# Substitutions in a nanobody designed against type III pantothenate kinase

The target was a bacterial type III pantothenate kinase.

Target sequence: MWLLAADIGNTNITLGLFDLSQTVPCPASGARCPRLAGTWRVRTEIGRTAEEHFGAVRDFLAWCGTDLSGVRAVAMCSVVPPLTVTLAEMAQRFFQVEPLVVTGAMDLGVRNAYRPPEAVGADRLVNAVAALHFYGAPGIIVDFGTATTFDAIAADGTYLGGAIAPGIMTAAEALFQRTAQLPRVALSPPPQAIGQTTPQSIQSGIVFGYVGLVKELVQRFKGELGGDAQVIATGGLAPLIAPMTGVVDAINPDLTLLGLALIWQQQTG

Starting nanobody, numbered sequentially along the chain: EVQLVESGGGLVQAGESLRLSCAASGSLFDYYPIGWYRQPPGKQREGVAAIALSGRTKYAESVKGRFAISKANAKNTVYLQMNSLRPEDTAVYYCKVDGPYVDYWGQGTQVTVSS

All structures and effects described here were computed, not measured.

## G99Q

Predicted affinity after G99Q stood above that of the starting design. The binder's G99, in CDR3, had made no consistent contact, whereas glutamine hydrogen-bonded to the backbone of target I251. Nearby, binder P100 settled against target P27 and binder Y101 gained a hydrogen bond to target N252, although binder Y31 stopped packing against I251.

A polar side chain long enough to reach the target's main chain probably supplied an anchor that glycine could not. This variant became the template, the design on which further substitutions were made.

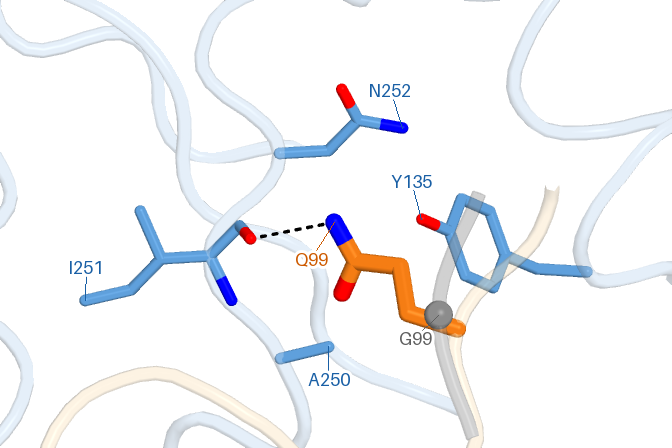
G99Q, with the old residue in gray, the new side chain in orange, and target Y135, A250, I251 and N252 in blue. The close-ups each come from a single predicted structure, whose polar contacts are dashed; the description keeps to bonds found in a majority of the models.

## D30V

The D30V variant was predicted to bind about as well as the template. In the binder's CDR1, aspartate had only grazed target P243, and valine did the same. With so little contact, trading a charge for a hydrophobic group apparently mattered little. The template kept D30.

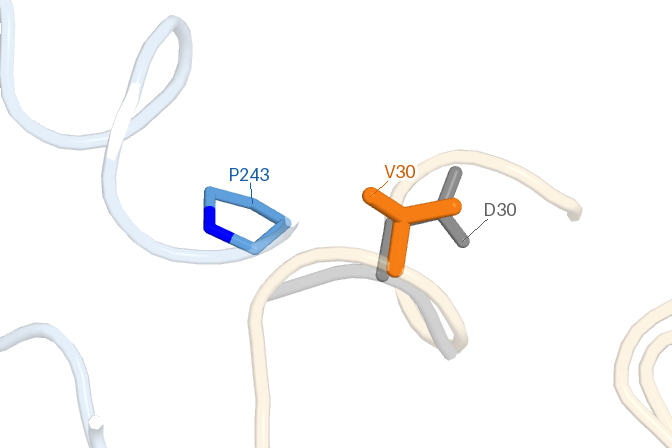
D30V beside target P243.

## Y32I

For the binder carrying Y32I, modelled association was disfavored relative to the template. The CDR1 tyrosine had brushed target I251, while isoleucine found no regular partner. Binder Y31 regained its packing against I251, but binder P33 left target A250 and binder Y101 lost its hydrogen bond to target N252.

Those changes suggest that the aromatic ring helped position other binder residues despite touching little of the target itself. The substitution was dropped.

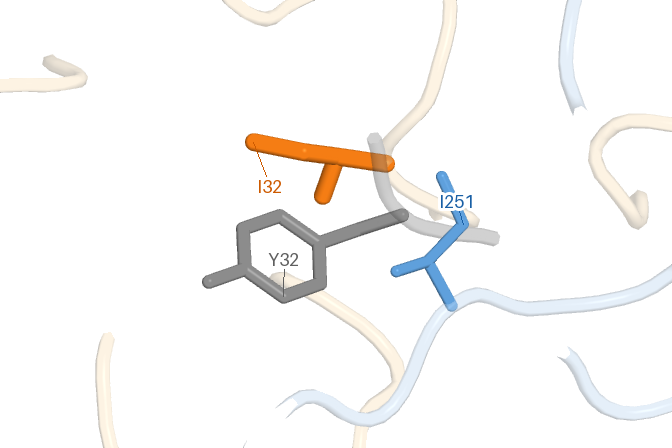
Y32I beside target I251.

## Y32N/P33A

In the prediction, the Y32N/P33A variant engaged the target less strongly than the template did. Neither new residue held a contact, so Y32's light touch on target I251 and P33's packing against target A250 both disappeared. So did the hydrogen bonds from binder Q99 and Y101 to target I251 and N252, and the contact of binder S54 with target V247.

Extra packing by binder Y31 and Y101 did not compensate. Losing a large ring and a rigid proline may have loosened CDR1, but the share due to P33A was not isolated. The template stayed as it was.

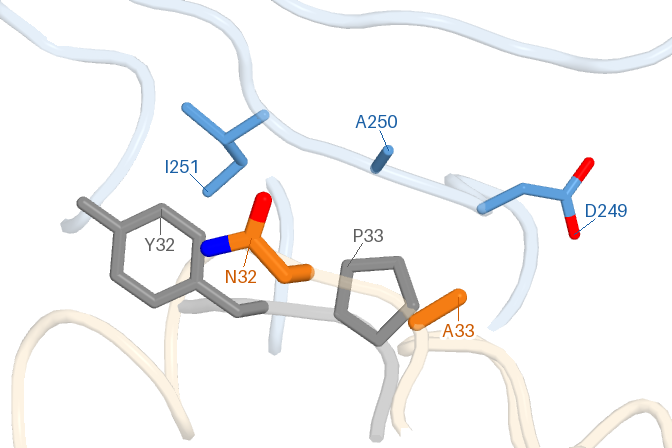
Y32N/P33A with target D249, A250 and I251.

## L53F/S54T

L53F/S54T weakened predicted binding relative to the template. In the binder's CDR2, L53 had lain against target D249, A250 and I251, with a main-chain hydrogen bond to D249. Binder S54 had paired its backbone with target V248, rested against V247 and D249, and hydrogen-bonded to D249.

In the variant, the nanobody shifted and those hydrogen bonds vanished. F53 lay against target P243 and I251, and T54 only skimmed V248. Binder Y31 and Y32 reached target P253, and Y32 bonded to target D254, but binder P33 and A52 lost their packing. The bulkier pair probably did not fit the original arrangement, and it was not kept.

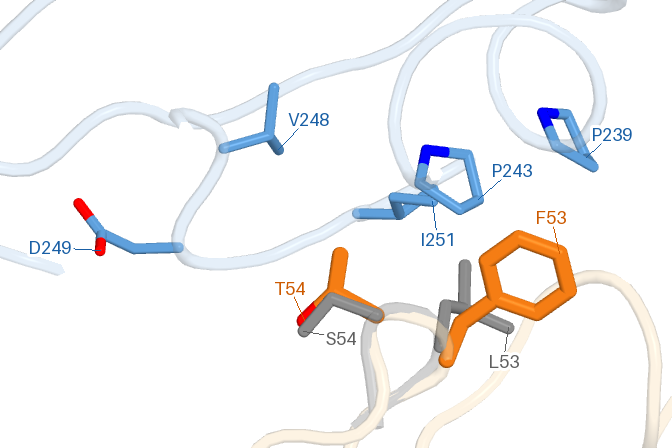
L53F/S54T, with the old binder overlaid on the new pose, near target P239, P243, V248, D249 and I251.

## Y101T

What Y101T did, basically, was boost predicted binding over the template. The CDR3 tyrosine had hydrogen-bonded to target N252 and D254 and leaned on D254 and L258. Threonine gave up those bonds and nestled against F134 and L258, both in target helices. Elsewhere, binder Y31 picked up target P243, while binder P100 let go of target P27.

A compact side chain with a methyl group may have suited this hydrophobic patch better. Surface hydrogen bonds compete with water, so losing them need not cost much. The template now carried G99Q/Y101T.

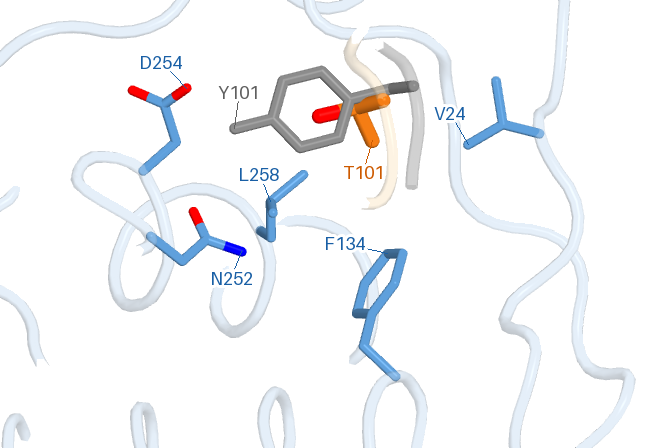
Y101T with target V24, F134, N252, D254 and L258.

## Q99V

Computed affinity after Q99V fell below that of the template. Valine's side chain cannot form hydrogen bonds, and it offered no lasting contact in place of glutamine's bond to the backbone of target I251. Binder P100 and T101 also lost their contacts with target Y135 and L258, respectively.

Binder Y31 traded target P243 for I251 and P253, gaining a main-chain bond to I251, but that was not enough. Glutamine seemed to help seat the rest of CDR3, and it stayed.

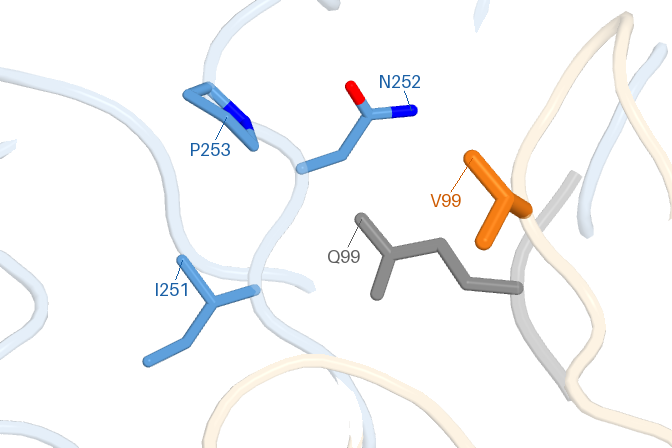
Q99V with target I251, N252 and P253.

## L53K

The L53K variant was expected to bind far less avidly than the template. Leucine had covered target D249, A250 and I251, but with lysine the nanobody could not be placed reliably, leaving no new contacts to interpret.

A positive charge near target D249 might look attractive. However, leucine's branched hydrocarbon probably provided packing and sheltered the main-chain bond in a way that a flexible, charged side chain could not. L53 was retained.

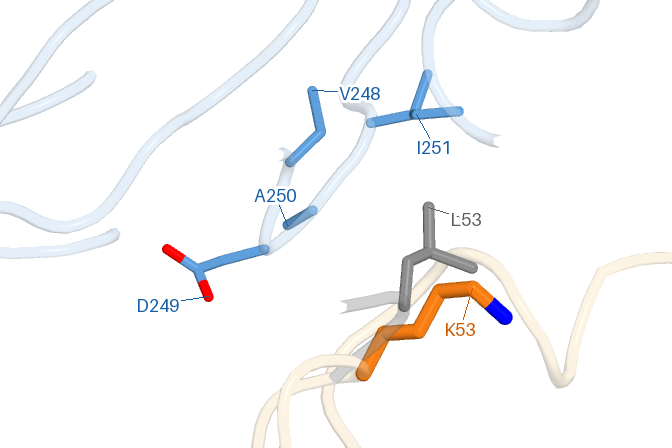
L53K with target V248, D249, A250 and I251.

## S54T

With S54T alone, predicted association was strongly disfavored relative to the template. Threonine still touched target V247 and D249, kept the hydrogen bond to D249 and even packed against V248, but serine's main-chain bond to V248 was gone. Farther away, binder T101 added contacts with target L36 and D254, and binder P100 lost target Y135.

The extra methyl group may have prevented the two backbones from lining up, a cost that added packing apparently could not repay. The template kept serine.

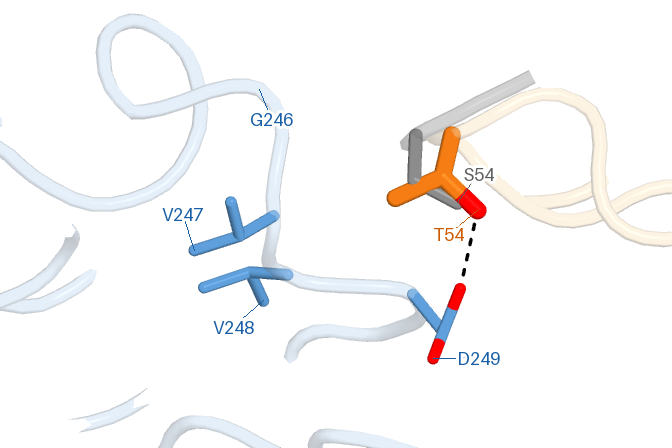
S54T with target G246, V247, V248 and D249.

## S54V

As modelled, the S54V variant engaged the target far less strongly than the template did. No trustworthy arrangement of the complex emerged, so contacts could not explain the result directly.

Valine branches next to the backbone, as threonine does, and also lacks a hydroxyl to offer target D249. Together, the two single substitutions suggested that binder position 54 had little room for branching. This variant was set aside too.

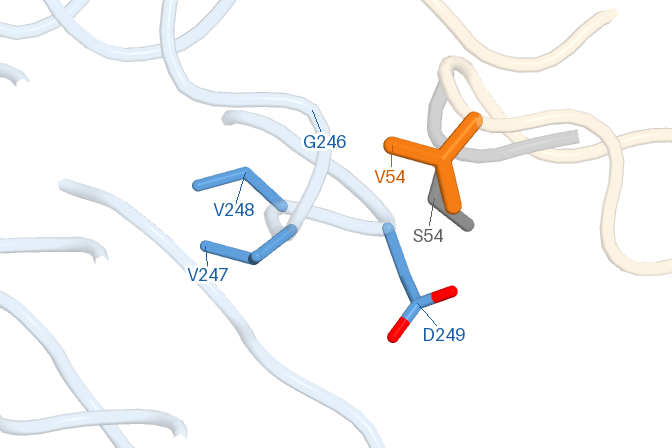
S54V with target G246, V247, V248 and D249.

## R56M

R56M greatly weakened computed binding compared with the template. The CDR2 arginine had formed salt bridges with target D228 and D249 and a hydrogen bond to the backbone of target A229. Methionine merely grazed D249, although binder Q99 gained some packing against target N252.

Removing the charge also ended a potentially repulsive approach to target K222. Any relief was presumably much smaller than the cost of losing both acidic loop partners, and R56 remained.

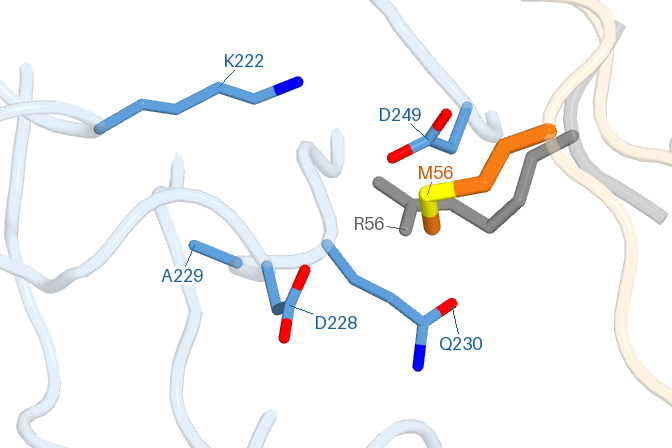
R56M with target K222, D228, A229, Q230 and D249.

## Q99T

In essence, Q99T sharply reduced predicted binding relative to the template. Threonine made no stable contact, and glutamine's bond to target I251 was lost. As with valine, binder P100 and T101 came away from target Y135 and L258, while binder Y31 switched from target P243 to I251.

Polarity alone was apparently insufficient. Glycine, valine and threonine all lack glutamine's reach, which likely mattered for meeting the target backbone. Q99 was kept.

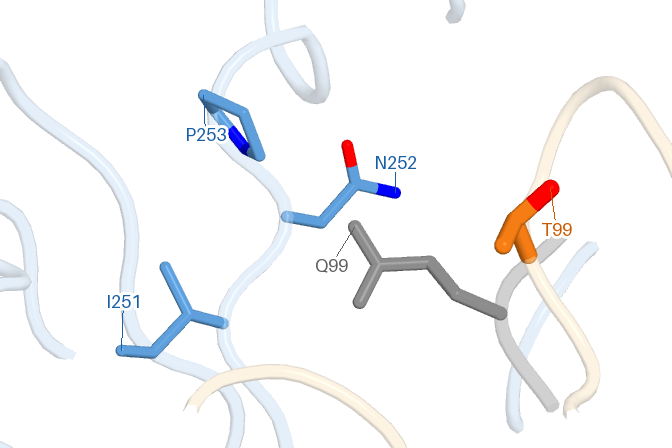
Q99T with target I251, N252 and P253.

## L28I/D30T

Predicted affinity after L28I/D30T rose above that of the template. Binder position 28 made no persistent target contact as either leucine or isoleucine. At position 30, threonine turned aspartate's glancing touch on target P243 into real packing.

A small, uncharged side chain plausibly suited that proline ring, yet valine had brought no gain there. Threonine's hydroxyl may have mattered, or I28 may have adjusted CDR1 from within, so neither substitution can take the credit alone. Both joined the template.

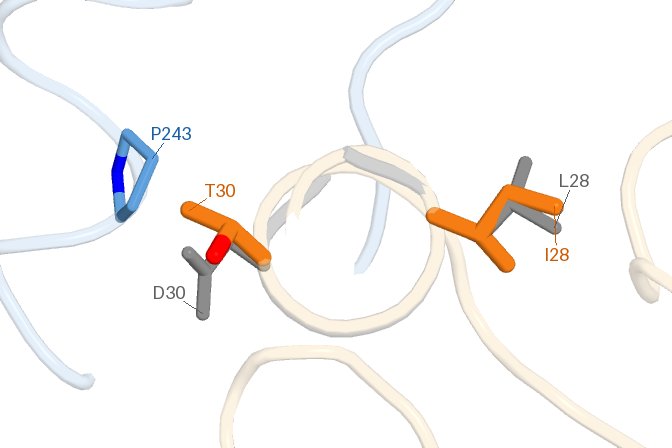
L28I/D30T with target P243.

## Y31L

The Y31L variant was predicted to bind about as well as the new template. The binder's tyrosine had spanned target P239 and P243, both in helical structure, while leucine touched only P239. A smaller hydrophobic side chain seemed adequate on this nonpolar surface, but it offered no advantage, and Y31 stayed.

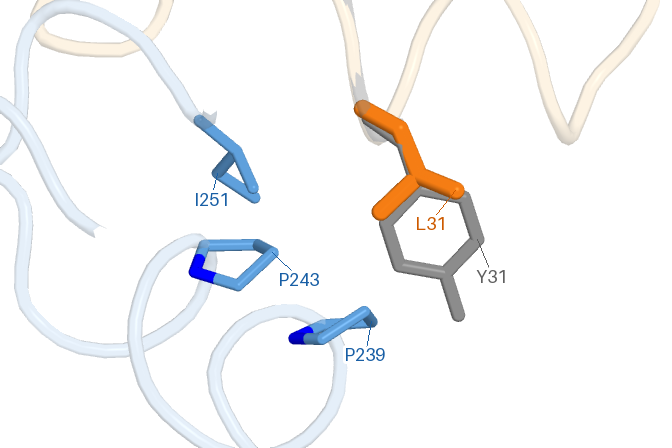
Y31L with target P239, P243 and I251.

## P33D/T101G

For the binder carrying P33D/T101G, computed association was heavily disfavored relative to the template. Binder P33 had rested on target A250, and binder T101 on target F134 and L258. The variant had no dependable placement from which to read new contacts.

Aspartate would bring a charge to a nonpolar contact, and glycine would remove a packing side chain. Either or both could have been responsible, and the pair was discarded.

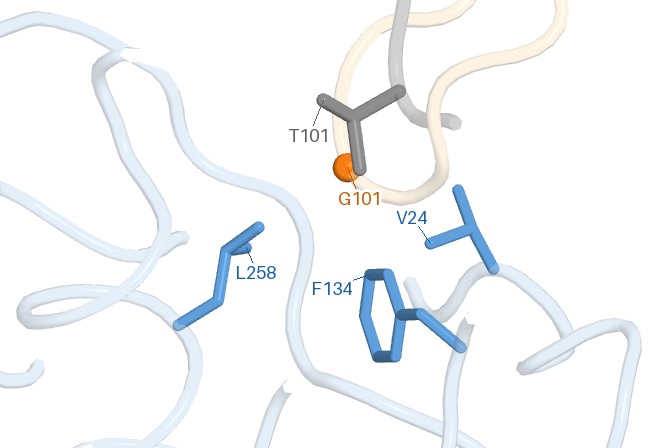
T101G with target V24, F134 and L258.

## The resulting design: L28I/D30T/G99Q/Y101T

The best design overall carried L28I/D30T/G99Q/Y101T. It was predicted to bind far better than the starting nanobody, and its interface was modelled with confidence.

Final sequence: EVQLVESGGGLVQAGESLRLSCAASGSIFTYYPIGWYRQPPGKQREGVAAIALSGRTKYAESVKGRFAISKANAKNTVYLQMNSLRPEDTAVYYCKVDQPTVDYWGQGTQVTVSS

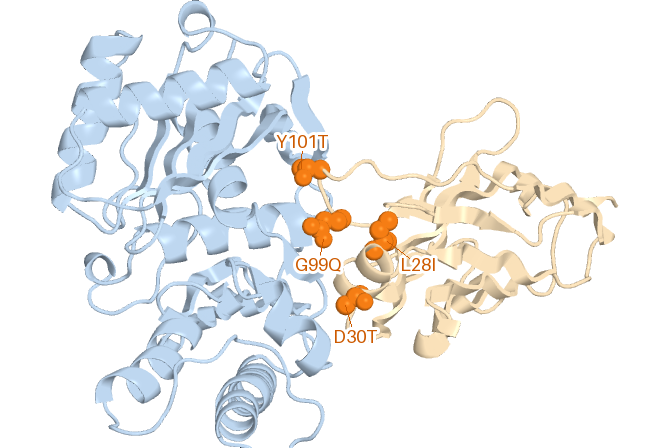
The whole final complex, with the target in pale blue, the binder in pale orange, and side chains that differ from the start as orange spheres.

## What this target wants from a binder

The predictions favored a close fit along target residues V247 to I251. In the binder's CDR2, that meant a hydrophobic leucine at 53 and a small, unbranched serine at 54, both pairing with the target backbone. Beside them, a positively charged arginine at 56 bridged target D228 and D249. In CDR3, a long, polar glutamine at 99 reached the backbone of target I251.

Around that core, the predictions favored modest nonpolar contacts. Binder P100 and a compact T101 covered target F134, Y135 and L258, and binder P33 met target A250. Binder T30, introduced together with I28, lay against target P243, while either tyrosine or leucine at 31 served against target P239.

The changes to avoid, by these predictions, were lysine at binder position 53, branching at 54, loss of arginine's charge at 56 and short side chains at 99. Replacing Y32 was also disfavored even though it hardly touched the target, as were both paired substitutions that removed P33.